Researcher: Which surface of the target, a Pseudomonas response regulator, does this nanobody cover?

The target sequence is: MIHKSSRILIADEQHFFRLRIERVLNQLGYHRIAPVQSITELRRLVDYAYAPFDILILNEKFSNQNSFAPLAFCLDSPQILSALIYGSEKLVAGSVIRCGKVSICDATFVDRAELQWIISSTDNSIPVQDTVRYPY

The starting nanobody is: QVQLQESGGGLVQPGGSLRLSCAASGSISSINIMGWYRQTPGNQRELVATITSVGLPFYADSLKGRFTISRENAENTVYLQMNSLKPEDTAIYYCKYWKILGLYNILSYWGQGTQVTVSS

Structure prediction before any mutation:
């Protein structure tokens, strides 16, 4: 179950997108939010956390460092309990790929629907699935 | 419980091409991710590319355009097509398999590595 004290990271290099996601999360009652603009900052927060982060919301284009790949980072980070990677331009429109605790979608920016979906996904017993097609 | 067998490495001239293969066997999961890392002496392994079981690829930014990851699910095999090779691409290339058994149950496995040498 995701509760209102959940710890949420938002990783996007663009300030506008971080602010937009934070505002929607605030409207949904989530206030423990850490916006992150760089991979160095993200790694530091994750590596030195006392407790895991409940949700990481991550732009696929976050960081252009050679060694960073969003999917592998999320899968290999035990301090991240769930993740949404958005902006994946290679997906069929309206589809979501689920790789365990990581969801990948084509949305170019994240709105209430995507945020509500990821929150409900981390709060349930949904079986592991390759592909989920959500309604348009 | 998952065994990975890499092949396709070797010596190549700058500008040449190689195709790496990695076959996974053993207790294969239907939901999995396969990928390639590379390592030079004295450095940590660095990601090259990953591909999901539905064929969605992710690349390290600097390698996009020269390297292509693909997979054949019937054979549980991942490929890395490496074109326009440079001496800087010289490394041991490792296959990685993420076995996804549940929301929080993710196991990973590594291959033994295959050497790629691009002579200057």

Modeller: It covers a helix carrying the target's L71, A72, L75 and D76, the neighbouring strand and turn from I97 to K101, and loops around K90 and D130. Numbering is sequential along each chain, with no antibody scheme. The structures are computed, so every effect on binding here is a prediction rather than a measurement. Each round is compared with the baseline, the best design so far.

Researcher: How does the first round, I31N/W98K, change binding?

Modeller: It sharply erodes predicted binding. In CDR1, I31 lies against the target's V128, Q129 and D130. In CDR3, W98 covers the target's A72, L75 and D76 and hydrogen-bonds to D76. The variant cannot be placed reliably, so its contacts are unknown. Replacing both hydrophobic side chains with polar ones probably costs packing, but neither substitution can be blamed individually.

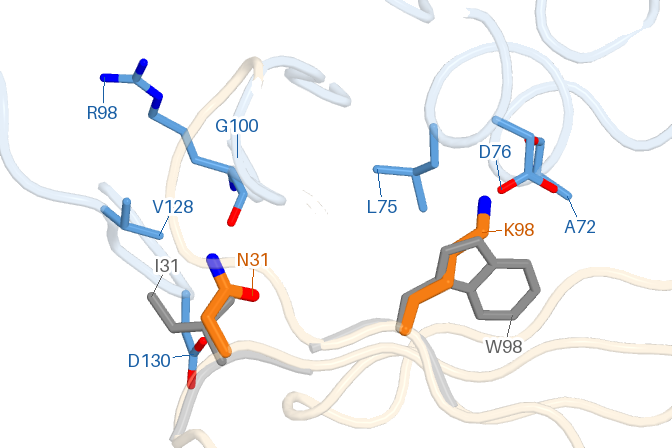
I31N/W98K laid onto the earlier pose near the target's L75, D76 and D130, with old side chains gray, new ones orange and target residues blue. Here and below, any dashes link polar atoms that lie close in one sampled model; some don't hold up in repeat predictions, and the text doesn't count them.

Researcher: After I100G, does the binder attach better?

Modeller: No, it is predicted to attach far less well. I100 in CDR3 rests on the target's C99, and with glycine there is no dependable pose. Glycine removes the side chain and frees the backbone, so it may both leave a gap and loosen the loop.

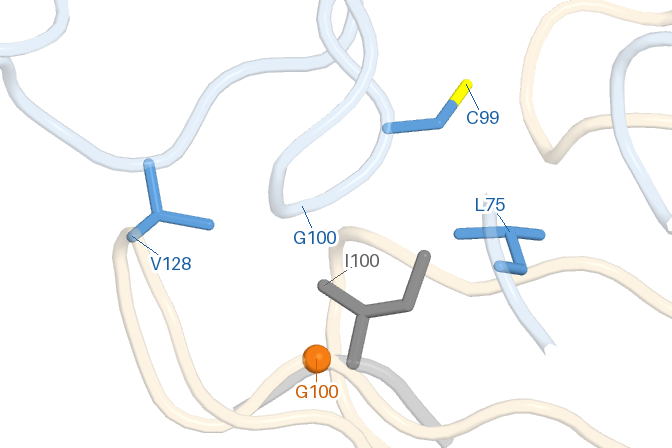
I100G beside the target's L75, C99 and G100.

Researcher: Does P57T strengthen or weaken the complex?

Modeller: It strengthens the modelled complex and becomes the baseline. P57 in CDR2 simply leans on the target's K90, whereas threonine hydrogen-bonds to it through both backbone and side chain, although the binder's I33 loses touch with the target's L71. Proline has no backbone NH and restricts the chain, so removing it may help as much as adding a hydroxyl.

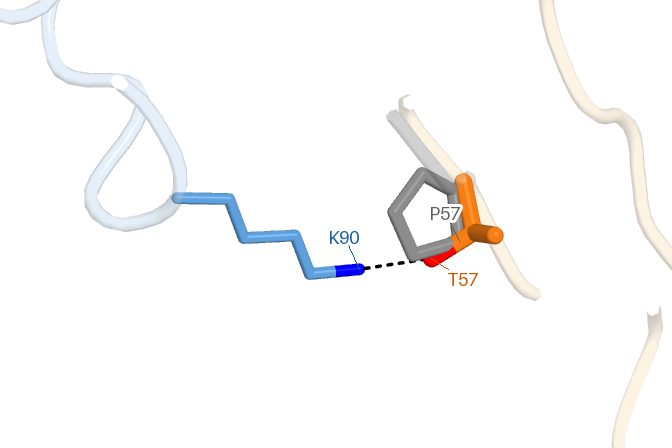
P57T next to the target's K90.

Researcher: I only have budget for variants that improve binding. Does V54K qualify?

Modeller: It doesn't; predicted binding goes down. V54 in CDR2 sits against the target's I97 and D130. Lysine keeps only the D130 contact, without forming a salt bridge, and the binder's L103 stops packing against the target's K101. A long, charged side chain seems a poor match beside the hydrophobic I97.

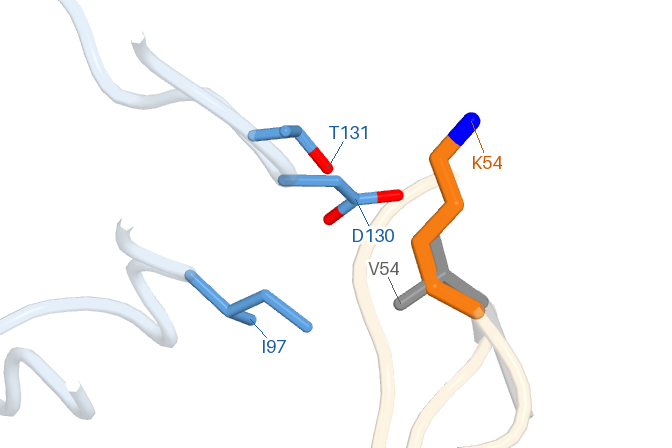
V54K near the target's I97, D130 and T131.

Researcher: Which binds more strongly, I33V/L103F or the baseline?

Modeller: The variant is predicted to be stronger, so both substitutions carry forward. In CDR3, phenylalanine keeps the backbone hydrogen bond and packing that L103 has with the target's K101, and its ring also reaches S82, G100, T122 and N124. In CDR1, valine retains the target's L75 and C99 and recovers L71. Elsewhere, the binder's L47, T52 and D61 pick up the target's A72, C99 and N64 respectively, while Y104 lets go of K101. The broad ring is an appealing explanation, but the pair shares the credit.

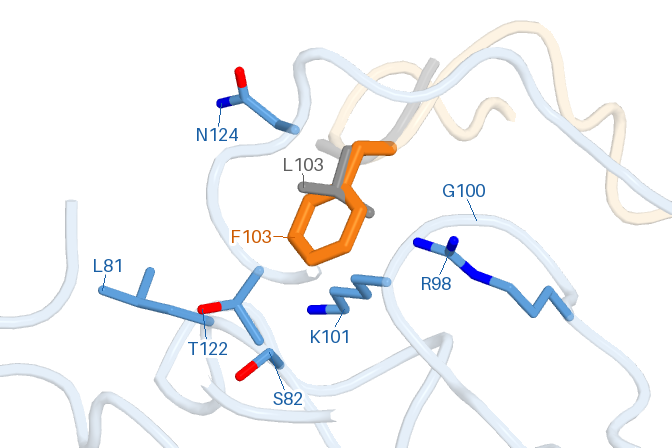
L103F among the target's S82, G100, K101, T122 and N124.

Researcher: What does T50V do to binding?

Modeller: It leaves predicted binding as is, and the baseline stays. T50 in CDR2 only grazes the target's A69, L71 and A72, and valine just brushes A72. Exchanging a hydroxyl for a methyl probably matters little at that distance.

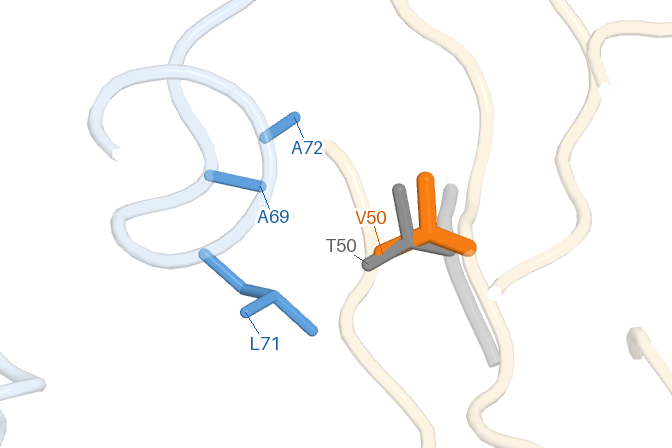
T50V near the target's A69, L71 and A72.

Researcher: Does the binder hold on better with I100P/Y104V?

Modeller: No, the prediction is about as before, so neither is kept. Proline shifts the contact at position 100 from the target's C99 to G100. Y104, also in CDR3, lies against the target's L81 and N124, while valine only skims L81 and K101. The binder's L47, F58 and D61 shed contacts too. Unlike glycine, proline offers some hydrophobic surface and a constrained backbone, which may be why it is tolerated in this pair.

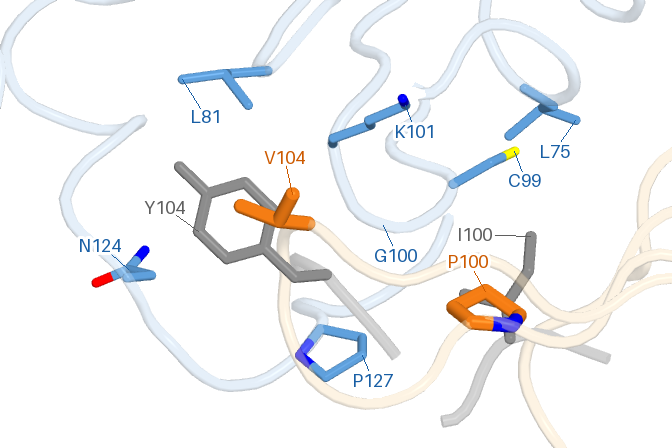
I100P/Y104V with the target's L81, C99, G100 and N124.

Researcher: Is the complex stronger or weaker with F58W?

Modeller: It is predicted to be stronger, and W58 joins the baseline. In CDR2, phenylalanine touches the target's E60, P70, L71 and I104, while tryptophan settles along the loop of S67, F68 and A69. The larger ring may suit that loop. However, the binder's V33 and T52 lose the target's C99, and L47 loses A72, so the contacts alone don't establish why it gains.

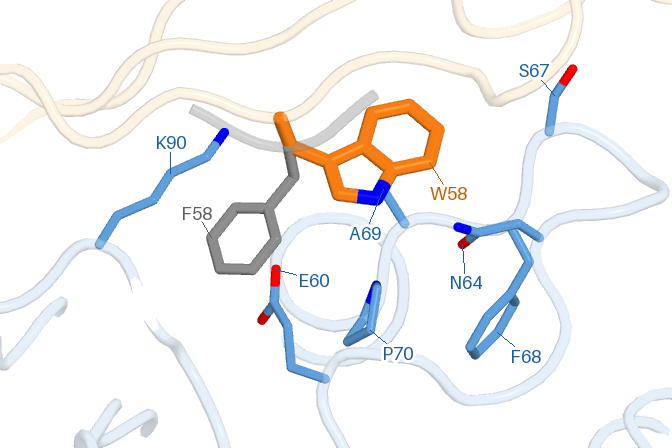
F58W beside the target's S67, F68, A69 and P70.

Researcher: Does Y104S earn a place in the budget?

Modeller: It doesn't; predicted binding is flat. Serine gives up the tyrosine's packing on the target's L81 and N124 and finds no lasting partner, while the binder's F103 loses the target's G100. The tyrosine ring apparently contributes little despite touching the target.

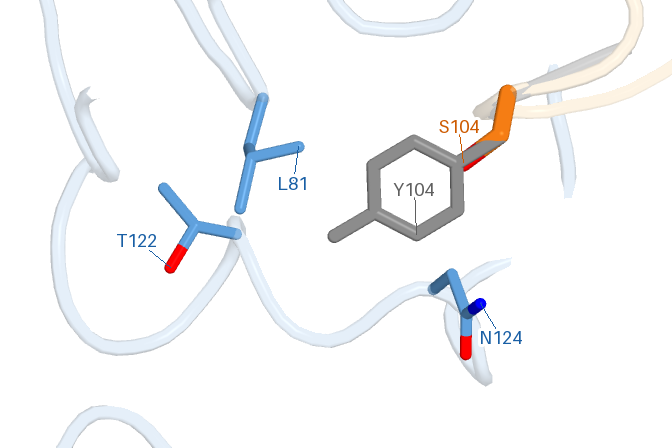
Y104S near the target's L81, T122 and N124.

Researcher: How does S30T rank against the baseline?

Modeller: They look equivalent in the prediction, so serine stays. At this CDR1 position either residue hardly reaches the target's D130, and the extra methyl seems to have nothing to pack against. The binder's F103 loses the target's N124 at no evident cost.

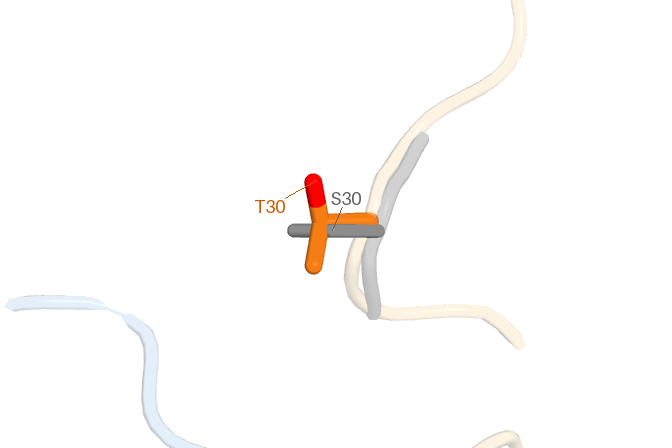
S30T, with no target residue close enough to be drawn.

Researcher: How does S53H affect binding?

Modeller: Expected binding is essentially unchanged, and so is the baseline. S53 in CDR2 hydrogen-bonds to the target's D130 in the starting model, but by now only brushes it. Histidine grazes the target's I97, R98 and C99 instead, trading one marginal interaction for another.

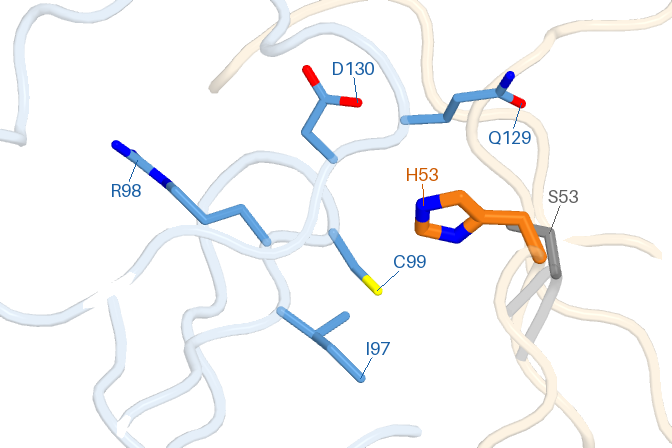
S53H near the target's I97, R98, C99 and D130.

Researcher: After I31V/V54A, does the binder attach better?

Modeller: No, it is predicted to attach about as before, and the pair is set aside. V31 still meets the target's V128, Q129 and D130, and A54 still meets I97 and D130. The binder's V33 and T52 regain the target's C99. Smaller nonpolar side chains seem sufficient to reach the same partners.

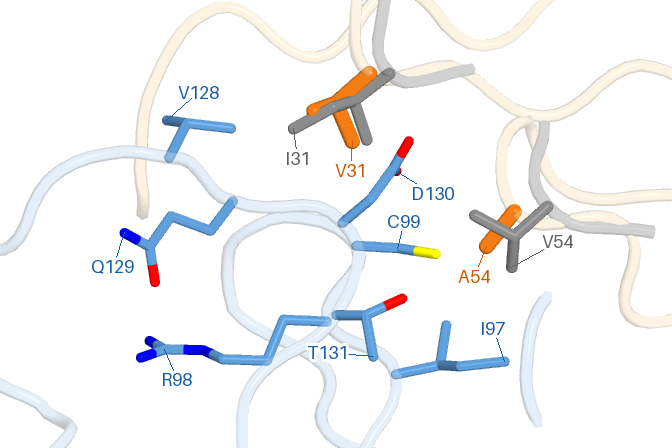
I31V/V54A beside the target's I97, V128, Q129 and D130.

Researcher: Does W58F/Y104R strengthen or weaken the complex?

Modeller: It does neither in the prediction, so the baseline holds. Phenylalanine lies on the target's F68, A69 and P70, giving up S67. Arginine trades the target's N124 for K101, keeps L81 and hydrogen-bonds to its backbone, while the binder's T52 regains C99. Since tryptophan beats phenylalanine as a single substitution, arginine may be offsetting a loss, but its effect isn't isolated.

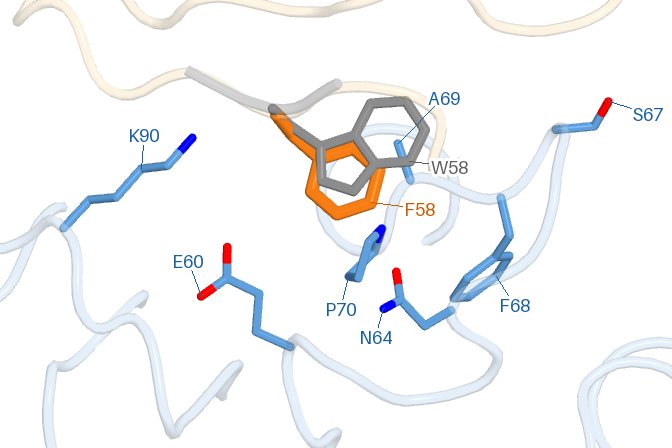
W58F near the target's S67, F68, A69 and P70.

Researcher: Does T57V/Y104A qualify as an improvement?

Modeller: It doesn't; computed binding stays level. Valine replaces the threonine's hydrogen bonds to the target's K90 with packing, and alanine loses L81 and N124. The binder's L56 and F103 also lose the target's K90 and G100 respectively. Those hydrogen bonds therefore look dispensable in this combination, and the earlier gain may owe more to replacing proline with a beta-branched residue.

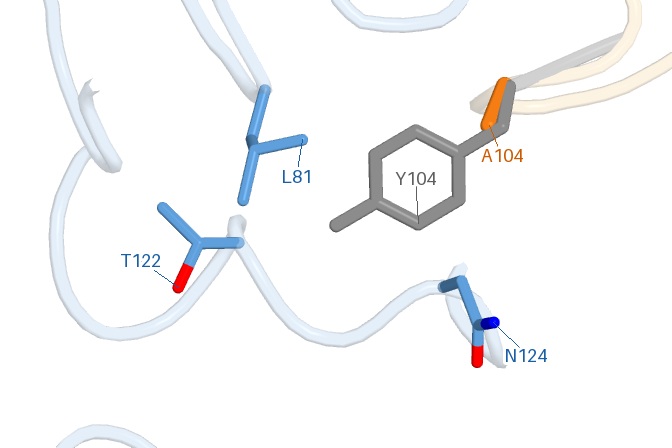
Y104A near the target's L81, T122 and N124.

Researcher: Which is stronger, W58Y/Y104R or the baseline?

Modeller: Neither; they are predicted to be equivalent, and the baseline stays. Tyrosine covers the target's F68, A69 and P70 rather than S67, and hydrogen-bonds to the F68 backbone. Arginine again bonds to the target's L81 backbone and leans on L81 and K101, and the binder's T52 touches C99. Exposed hydrogen bonds compete with water, which may explain the lack of benefit.

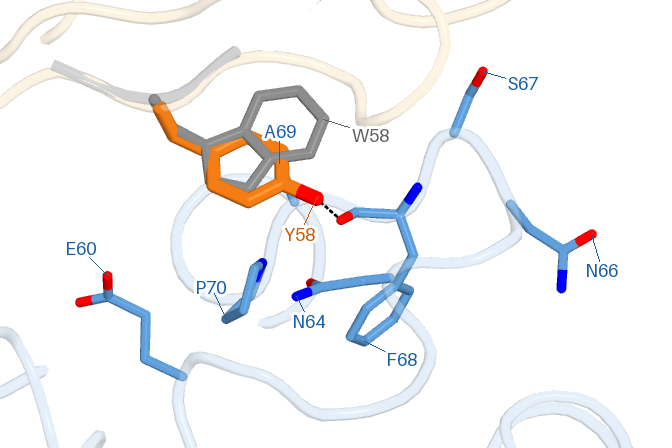
W58Y beside the target's S67, F68, A69 and P70.

Researcher: What does V54A alone do to binding?

Modeller: It leaves modelled binding as is, so valine remains. Alanine keeps the target's I97 and D130 and adds a backbone hydrogen bond to D130, while the binder's T52 picks up C99. Set beside the lysine result, this suggests that the site accepts compact nonpolar residues without needing valine's full bulk.

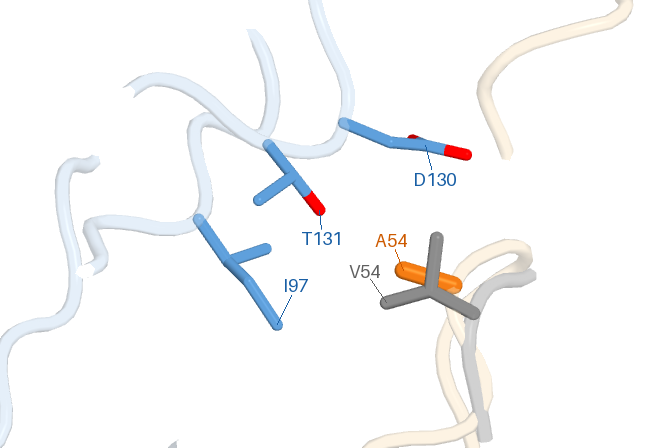
V54A near the target's I97, D130 and T131.

Researcher: Does T52S make the binder attach better?

Modeller: No, predicted attachment is much the same, and threonine stays. T52 in CDR2 only skims the target's L71 and C99, and serine makes no persistent contact. The binder's V33 also loses the target's L71. The missing methyl apparently provides little grip.

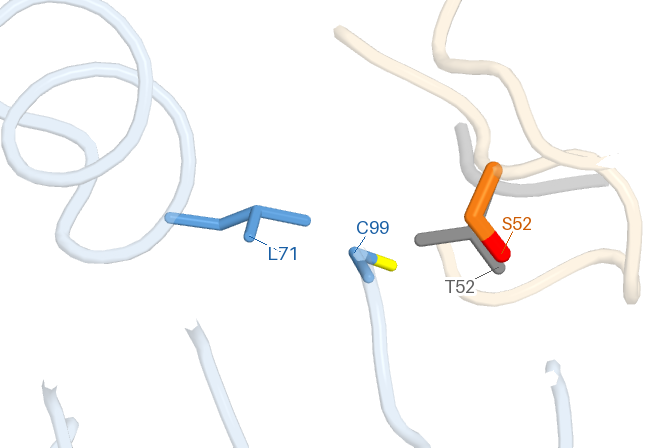
T52S near the target's L71 and C99.

Researcher: Does I31E strengthen or weaken the complex?

Modeller: Neither, by the prediction, so it isn't adopted. Glutamate gives up the packing on the target's V128, Q129 and D130, rests on C99 and hydrogen-bonds to the G100 backbone, though its charge is close to that of D130. The binder's T52 gains C99, while V54 loses D130 and both F103 and Y104 lose N124. Gains and losses may cancel. This tolerance of a polar residue hints that W98K drives the first round's drop, though asparagine could behave differently.

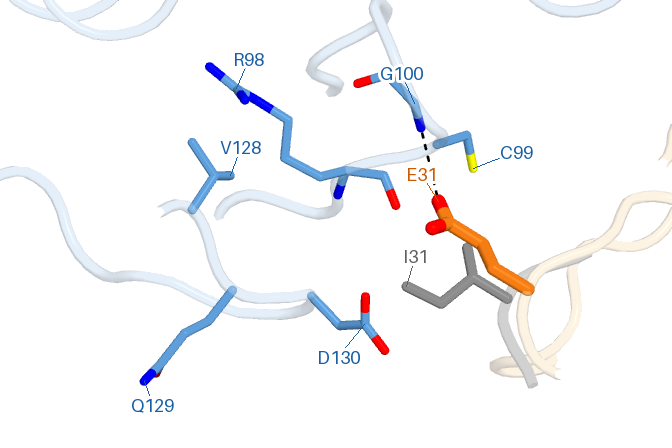
I31E among the target's C99, G100, V128 and D130.

Researcher: Which design is best overall?

Modeller: The one carrying I33V/P57T/F58W/L103F. It is predicted to bind far better than the starting nanobody, and its interface is modelled with confidence.

Its sequence is: QVQLQESGGGLVQPGGSLRLSCAASGSISSINVMGWYRQTPGNQRELVATITSVGLTWYADSLKGRFTISRENAENTVYLQMNSLKPEDTAIYYCKYWKILGFYNILSYWGQGTQVTVSS

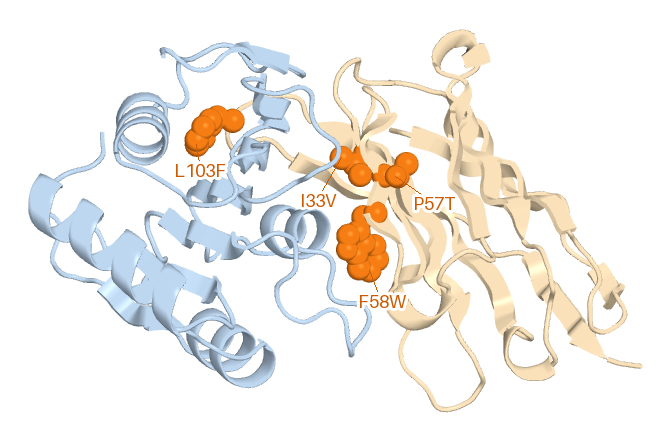
The whole final complex, with the target pale blue, the binder pale orange and side chains that differ from the start as orange spheres.

Researcher: What does this target want from a binder?

Modeller: The predictions favor hydrophobic cover for its helix and the adjoining strand. The binder's W98 lies over the target's A72 and L75 and hydrogen-bonds to D76, which also forms a salt bridge with the binder's K96. V33, L56 and I106 add aliphatic packing, though K96, L56 and I106 are never varied. I100 covers the target's C99, and F103, favored together with V33, spreads across the patch around the target's K101.

In CDR2, they favor a compact nonpolar residue at 54, threonine or possibly valine at 57 beside the target's K90, and an aromatic at 58, with tryptophan best supported. Binder positions 30, 31, 50, 52, 53 and 104 generally tolerate change without a clear gain, so an extra contact there is no promise of improvement. The predictions argue against glycine at 100, lysine at 54, a return to proline at 57, and the combination I31N/W98K.